The target is the probable chorismate pyruvate-lyase 1 of Pseudomonas entomophila.

Target sequence: MDNLWTSLPLPGLSDDQRHWLFAPGSLTLRLKALGRFSLEVTQQRIDFPEPGEAHALGCTTDSPAWIREVALKIDDQVMVCARSLTPMRERRPAWPELAGYGGEPLGSMLYNTPDIHRGAFECQRPQADDPLSRLATSLGQPSGKLLARRSRFLRDGQPLLIAECFVEGFWALLQERSAPLKLAI

Starting minibinder: MSDEELKKEIEKLLKELIKLLARRNEKIAKDFEFWYNAMYDYLQPDTLAESLKNAIKKLKKRDQ

Predicted complex (target, then binder):
Amino acid sequence: MDNLWTSLPLPGLSDDQRHWLFAPGSLTLRLKALGRFSLEVTQQRIDFPEPGEAHALGCTTDSPAWIREVALKIDDQVMVCARSLTPMRERRPAWPELAGYGGEPLGSMLYNTPDIHRGAFECQRPQADDPLSRLATSLGQPSGKLLARRSRFLRDGQPLLIAECFVEGFWALLQERSAPLKLAI
Amino acid sequence: MSDEELKKEIEKLLKELIKLLARRNEKIAKDFEFWYNAMYDYLQPDTLAESLKNAIKKLKKRDQ
Repeated sequence: MDNLWTSLPLPGLSDDQRHWLFAPGSLTLRLKALGRFSLEVTQQRIDFPEPGEAHALGCTTDSPAWIREVALKIDDQVMVCARSLTPMRERRPAWPELAGYGGEPLGSMLYNTPDIHRGAFECQRPQADDPLSRLATSLGQPSGKLLARRSRFLRDGQPLLIAECFVEGFWALLQERSAPLKLAI
Repeated sequence: MSDEELKKEIEKLLKELIKLLARRNEKIAKDFEFWYNAMYDYLQPDTLAESLKNAIKKLKKRDQ
């Protein structure tokens, strides 16, 4: 059981933080509204899930998974680090999009495909040894102020786990975008 | 490395990984082999070979 993830809002979240951690729909579309969006695929690999990931996927840490890690950028600055996993155990692979080449975001496919079902969001403040913290650090981002959300998608009974980690600079960007009050006053 | 040499290296690595997985759980090994065969055309060969080497290394380390 992954005791660090909770479906309840973490203590001390701002209104913006609660909104973005639990907002339904495409994160990609919401990010595009903040500036010039781009995506960098940092890794695609066969690897083994961490224990909490295995629990969420209904597999074991001995189950190989296909892993895709990306950086989501606004105006060329990293704002979200994301990690997606699916177990390599399907009679017909339900998630070929994770193996695809190119930097296409998954968001439009996930929300426009009627046979895909999304579970509830969970959130956490990742510890330094969390895979999301390691990914953020590898992209030059501080690990001490990360906020993450996760949900599980099902397609043909096969799970895809997506975790998205908002870096400190993302919240600063949101404060700049809320500055229309400065213009109105 | 030529395309044929890379293909042979991948086949060798797959056989080794399947063997290591089967020592732990034969169903996991069969599920992996099925998934790989179904997904082969979507996977980039250079990325695949490196990934297989890393997975083998992890399983061998767990056996220590």

Every structure and binding outcome here comes from computation rather than from experiment.

All told, the R24N/W35V/M39F variant is predicted to bind more weakly than the starting design, which remains the parent. Binder W35 spreads across target W66, M88, E90 and P93, whereas valine reaches only target M88 and R89. The new F39 picks up target W66 and A99 but leaves P96, and N24 gives up the salt bridge to target D62. Removing the broad indole is a plausible cause, though the three edits aren't separated.

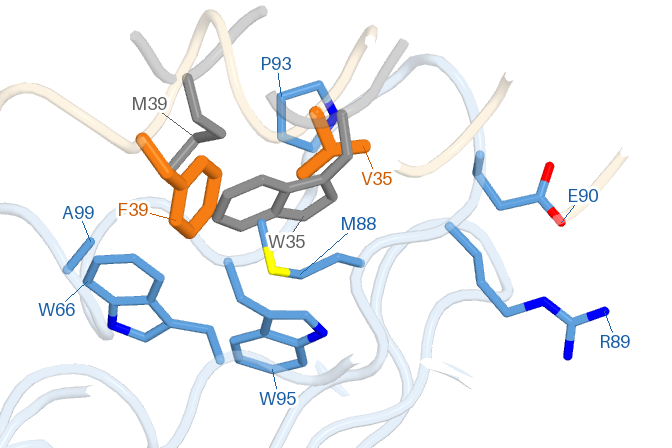
W35V and M39F near target W66, M88 and P93, with old side chains in gray, new ones in orange and target residues in blue. Dashes in these pictures mark polar contacts in a single prediction; the text goes by what most predictions agree on, which may be fewer bonds.

The R24K/M39W/T47Y variant is one to drop, with worse predicted binding. Lysine keeps the charge at binder position 24 but not the salt bridge to target D62, and Y47 only grazes target Q44, as threonine does. Binder W39 reaches target W66, T86, W95 and A99 while losing P96. The backbone hydrogen bond from binder F32 to target M88 also goes, so the bulky ring may be shifting helix 2.

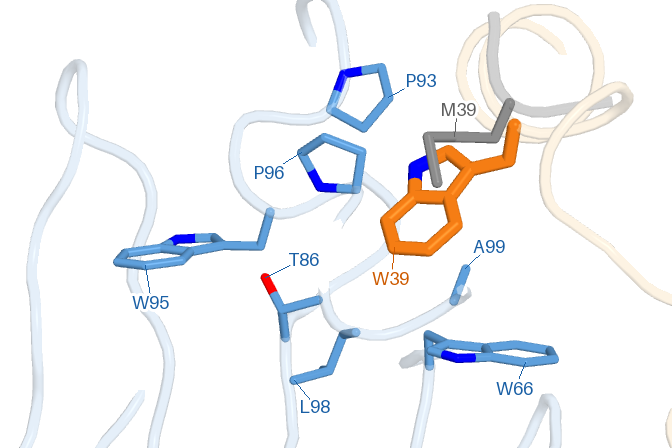
M39W among target W66, T86, P93, W95, P96 and A99.

When F34N is introduced, the modelled complex is about as tight as before, and the parent stays. Asparagine lies against target R91 just as phenylalanine does, suggesting that this helix 2 site doesn't need a ring. Elsewhere, binder W35 gains a backbone hydrogen bond with target E90, while binder R24 loses its salt bridge to target D62.

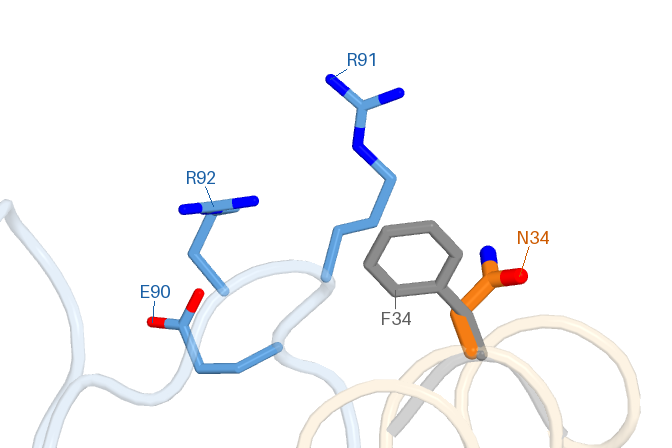
F34N beside target E90, R91 and R92.

For Y42K, the predicted effect on binding is favorable, and this design becomes the parent. Both side chains rest on target P96 from the end of helix 2, and the added contact is between binder Q44 and target Y101. A flexible lysine may let the adjoining loop settle closer, but the contacts explain little of the gain.

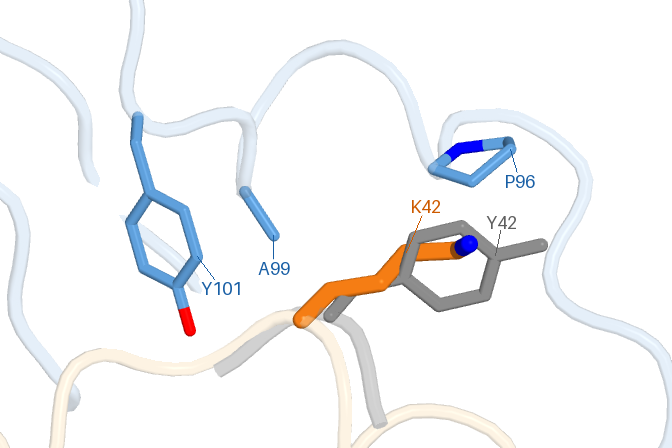
Y42K with target P96, A99 and Y101.

Overall, R24N/A38F is expected to bind much like the parent and isn't kept. Binder F38 sits on target P93, as alanine does, so the extra bulk finds no new partner. In helix 1, N24 loses touch with target D62 altogether. That salt bridge seems dispensable, unless the phenylalanine is compensating for it.

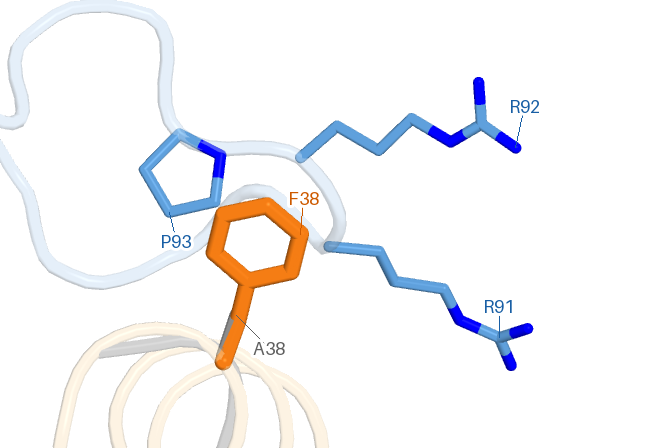
A38F next to target R91, R92 and P93.

The L43M/A49I variant brings no predicted gain or loss, so the parent stands. In the binder's loop, methionine keeps leucine's contact with target W66, although a backbone hydrogen bond to target Y101 disappears. Binder position 49 has no lasting contact as either alanine or isoleucine, which probably leaves the added hydrophobic surface with nothing to cover.

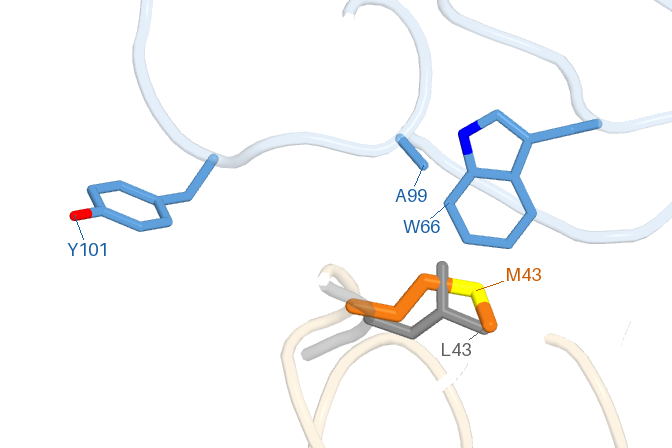
L43M near target W66, A99 and Y101.

With L17F/Y36F/P45K, the computed complex is tighter, and all three edits carry forward. None of the old side chains holds a consistent contact with the target. Now F17 reaches from helix 1 to target I46, F48 and P64, F36 in helix 2 meets target I46, and K45 brushes target Y101. Shedding the tyrosine hydroxyl plausibly suits a nonpolar neighbor like isoleucine, but this design alone can't assign the credit.

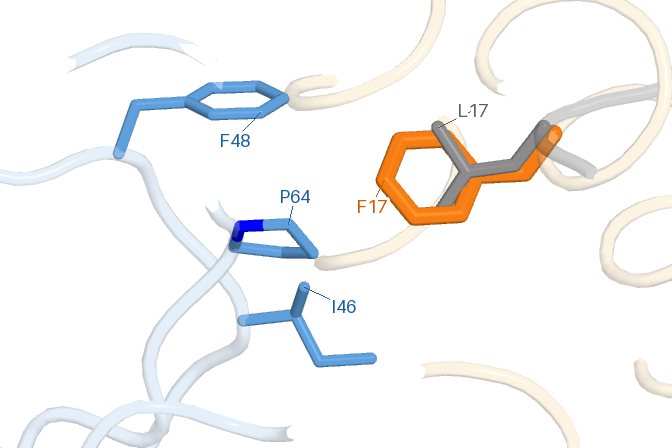
L17F with target I46, F48 and P64.

The computed call on M39Y/Q44L/L59I is unfavorable, and the edits are discarded. Binder Y39 hydrogen bonds to the backbone of target A94 and W95, yet binder W35 and A38 both come off target P93. The tyrosine may be making its contacts at its neighbors' expense. In the loop, L44 also forfeits a hydrogen bond to target Q44 and contact with target Y101, while I59 stays on target F48.

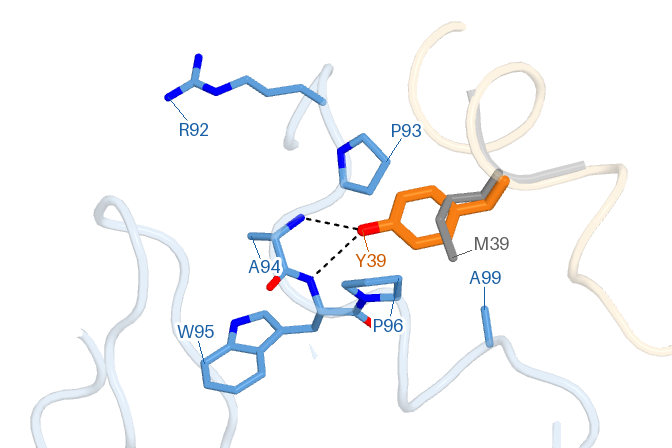
M39Y alongside target P93, A94, W95 and P96.

On balance, the reversion F17L is predicted to bind no differently, so the parent keeps F17. Leucine loses the ring's contacts with target I46, F48 and P64, while binder A55 picks up target F48. Those ring contacts look persuasive but apparently add little, which points to Y36F, P45K or both as the source of the earlier improvement.

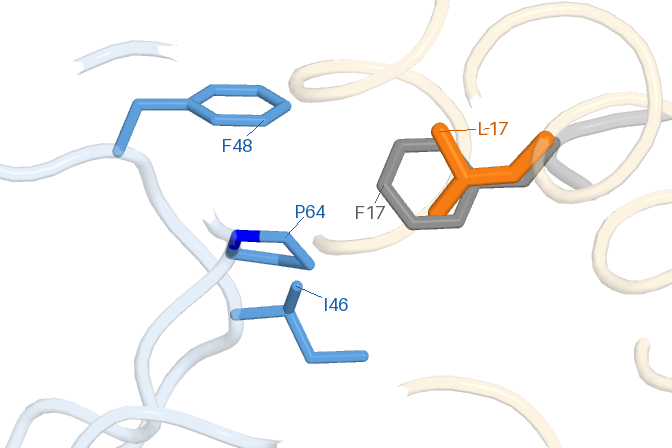
F17L beside target I46, F48 and P64.

The F34A/T47I variant is a keeper, with slightly better predicted binding, and becomes the parent. In helix 3, threonine only skims target Q44, whereas isoleucine settles against both Q44 and W66 of the target. Binder A34 still meets target R91 without the ring. Nonpolar packing against the tryptophan is the likelier source of this small gain, though neither edit is tested alone.

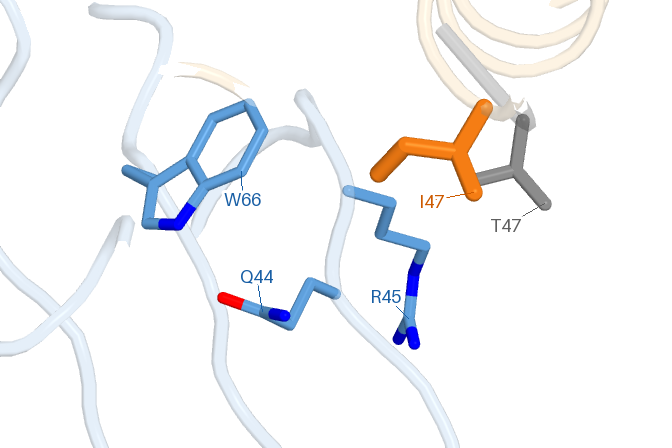
T47I with target Q44, R45 and W66.

When F17W/A38N/S51Q goes in, the modelled complex is far weaker, and the parent is retained. Binder S51 hydrogen bonds to the backbone of target I46; the longer glutamine bonds to the backbone of target Q44 instead and presses against target W66. Binder N38 adds a hydrogen bond to the backbone of target R91, and W17 loses target P64. Meanwhile, binder F32 leaves target I46 and binder W35 leaves target W66. The new polar groups may be disrupting central aromatic packing that their hydrogen bonds can't replace.

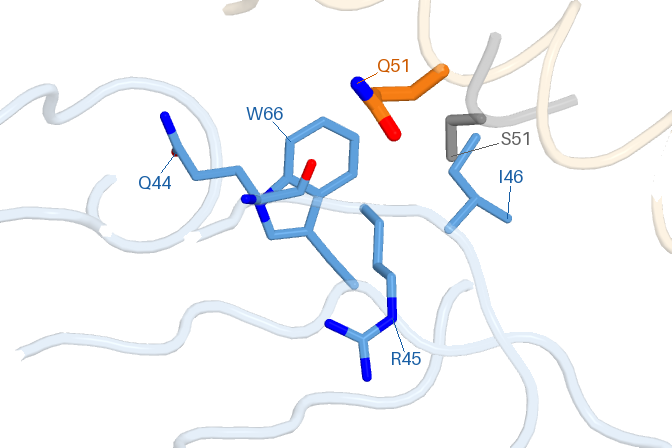
S51Q near target Q44, R45, I46 and W66.

For F32I/W35L/L43Y, the prediction is unfavorable, and nothing carries forward. Both helix 2 aromatics shrink: I32 no longer reaches target I46, and L35 keeps target M88 and P93 but loses W66, R89 and E90. Binder Y43 extends from target W66 to M88 and A99, apparently without making up the difference. This broad surface seems to suit large, flat side chains at positions 32 and 35.

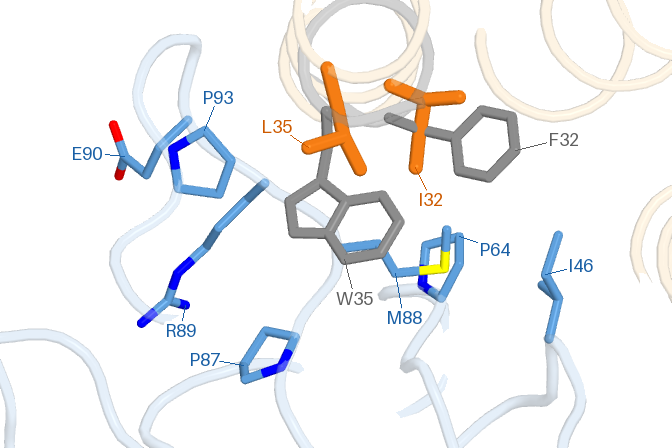
W35L and F32I with target I46, P64, M88 and P93.

All told, A55L leaves expected binding about where it is and isn't adopted. Alanine in helix 3 hardly reaches target I46 and F48, while leucine lies against both and against D47 between them. However, binder F17 loses target I46, so the leucine may largely be taking over surface that is already covered.

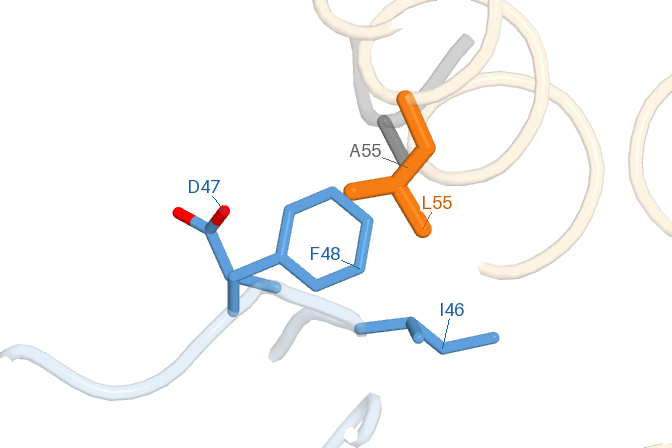
A55L beside target I46, D47 and F48.

The A34N/Q44P/A55L variant is a predicted draw, leaving the parent unchanged. Proline in the binder's loop trades a hydrogen bond to the backbone of target G100 for contact with target W66, and stays on target Y101. Binder N34 keeps target R91, and L55 again covers target I46, which binder F17 and F32 both lose. The exchanges appear to cancel.

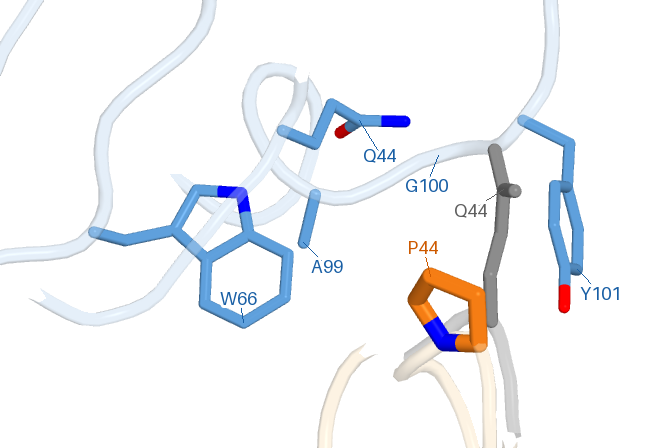
Q44P among target Q44, W66, G100 and Y101.

Once M39N/N54S is introduced, the computed complex is weaker, so both edits are dropped. Binder M39 spans target P93 and P96, but asparagine touches only target A99, and binder A38 slips off target P93 too. Position 54 makes no persistent contact before or after. The likely cost is therefore a short, polar side chain facing two nonpolar proline rings.

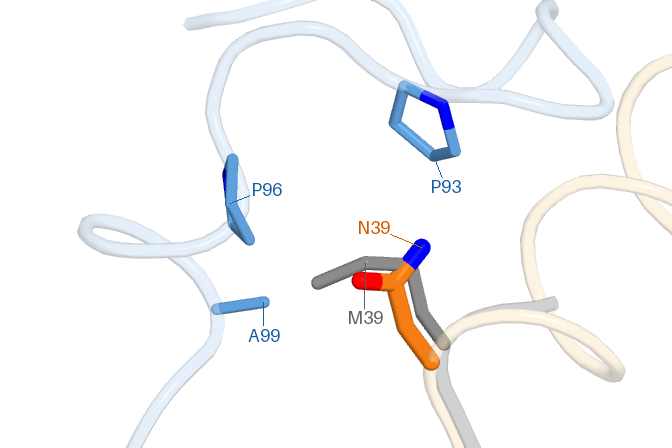
M39N with target P93, P96 and A99.

The predicted effect of K58H is neutral, and lysine stays. Histidine in helix 3 still lies on target F48 but loses the salt bridge to target D47. Charge pairs at an interface's edge often contribute little because water competes for them, which may be the case here.

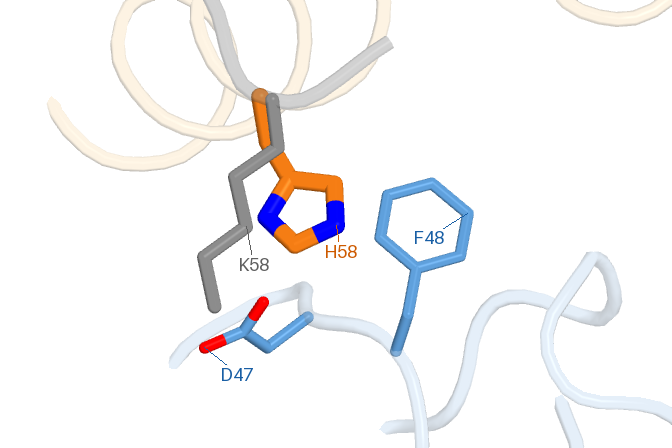
K58H next to target D47 and F48.

Taken together, K42E/L43I is predicted to bind like the parent and isn't carried forward. Binder E42 leaves target P96 and only brushes target A99, G100 and Y101, while I43 holds target W66 and adds A99. Since the charge reversal is tolerated here, the benefit of Y42K may owe more to removing tyrosine than to adding a positive charge.

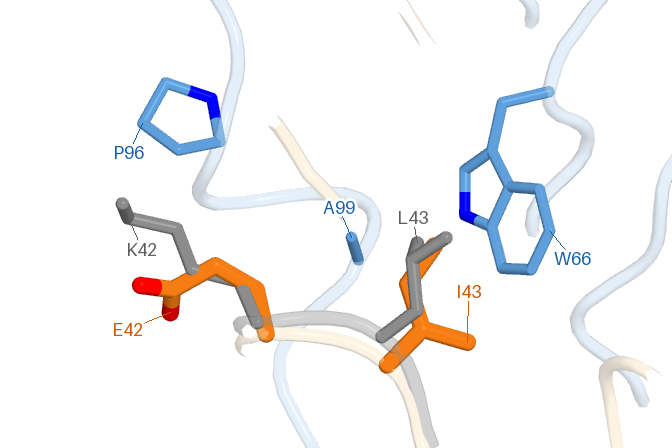
L43I and K42E near target W66, P96 and A99.

The F17W/D31Q/Q44W variant shows no computed gain or loss, and the parent holds. Binder W17 covers the same target I46, F48 and P64 as phenylalanine, and Q31 stays on target R89. Binder W44 keeps target Y101 but loses the hydrogen bond to target G100. Tolerance of W17 here suggests that A38N, S51Q or their combination with it causes the large drop in F17W/A38N/S51Q.

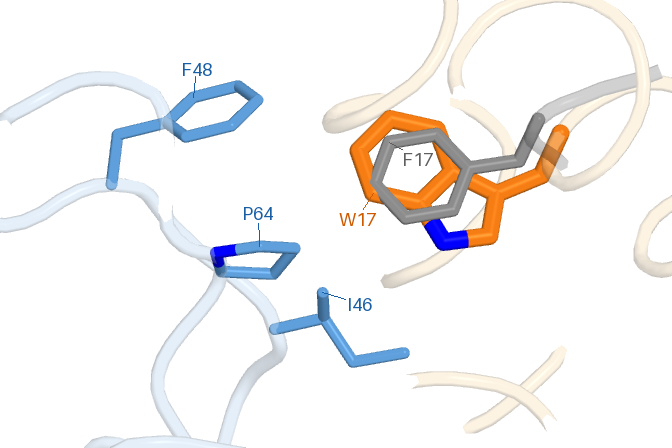
F17W with target I46, F48 and P64.

The best design overall is L17F/F34A/Y36F/Y42K/P45K/T47I, which has a confidently modelled interface and is predicted to bind far better than the start.

Its sequence: MSDEELKKEIEKLLKEFIKLLARRNEKIAKDFEAWFNAMYDKLQKDILAESLKNAIKKLKKRDQ

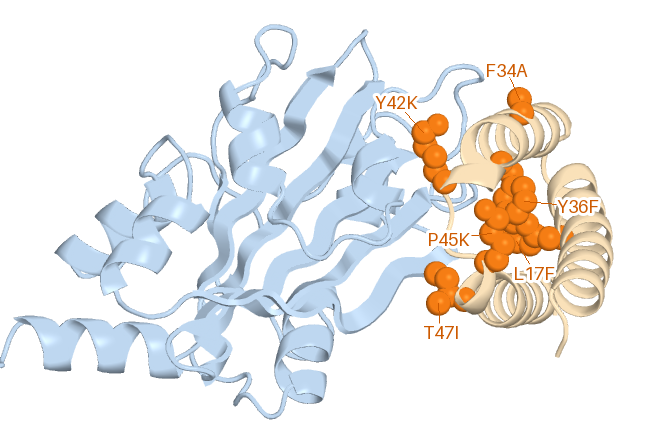
The whole final complex, with the target in pale blue, the binder in pale orange and side chains that differ from the start as orange spheres.

Against this target, the predictions favor a largely nonpolar face on helix 2. Binder F32 covers target I46, P64 and M88, W35 stretches from target W66 to P93, and F36 adds to the packing on target I46. A slim, flexible methionine at binder position 39 suits target P93 and P96. Every design that replaces M39 or shrinks W35 has weaker predicted binding, although each carries other edits too.

Around that core, the predictions prefer lysine to tyrosine at binder position 42 and accept leucine, methionine or isoleucine at 43, against target W66. They lean toward isoleucine at 47 for the same tryptophan, and toward a small serine at 51 beside the backbone of target I46. Binder positions 17, 34, 55 and 58 tolerate the single edits tried, and the salt bridges from binder R24 and K58 look optional.

The changes the predictions disfavor are aromatic or short polar residues at 39, smaller aliphatic residues at 32 and 35, and larger polar residues at 38 and 51 together. Be wary of any new contact that pulls binder W35 off target W66 or P93.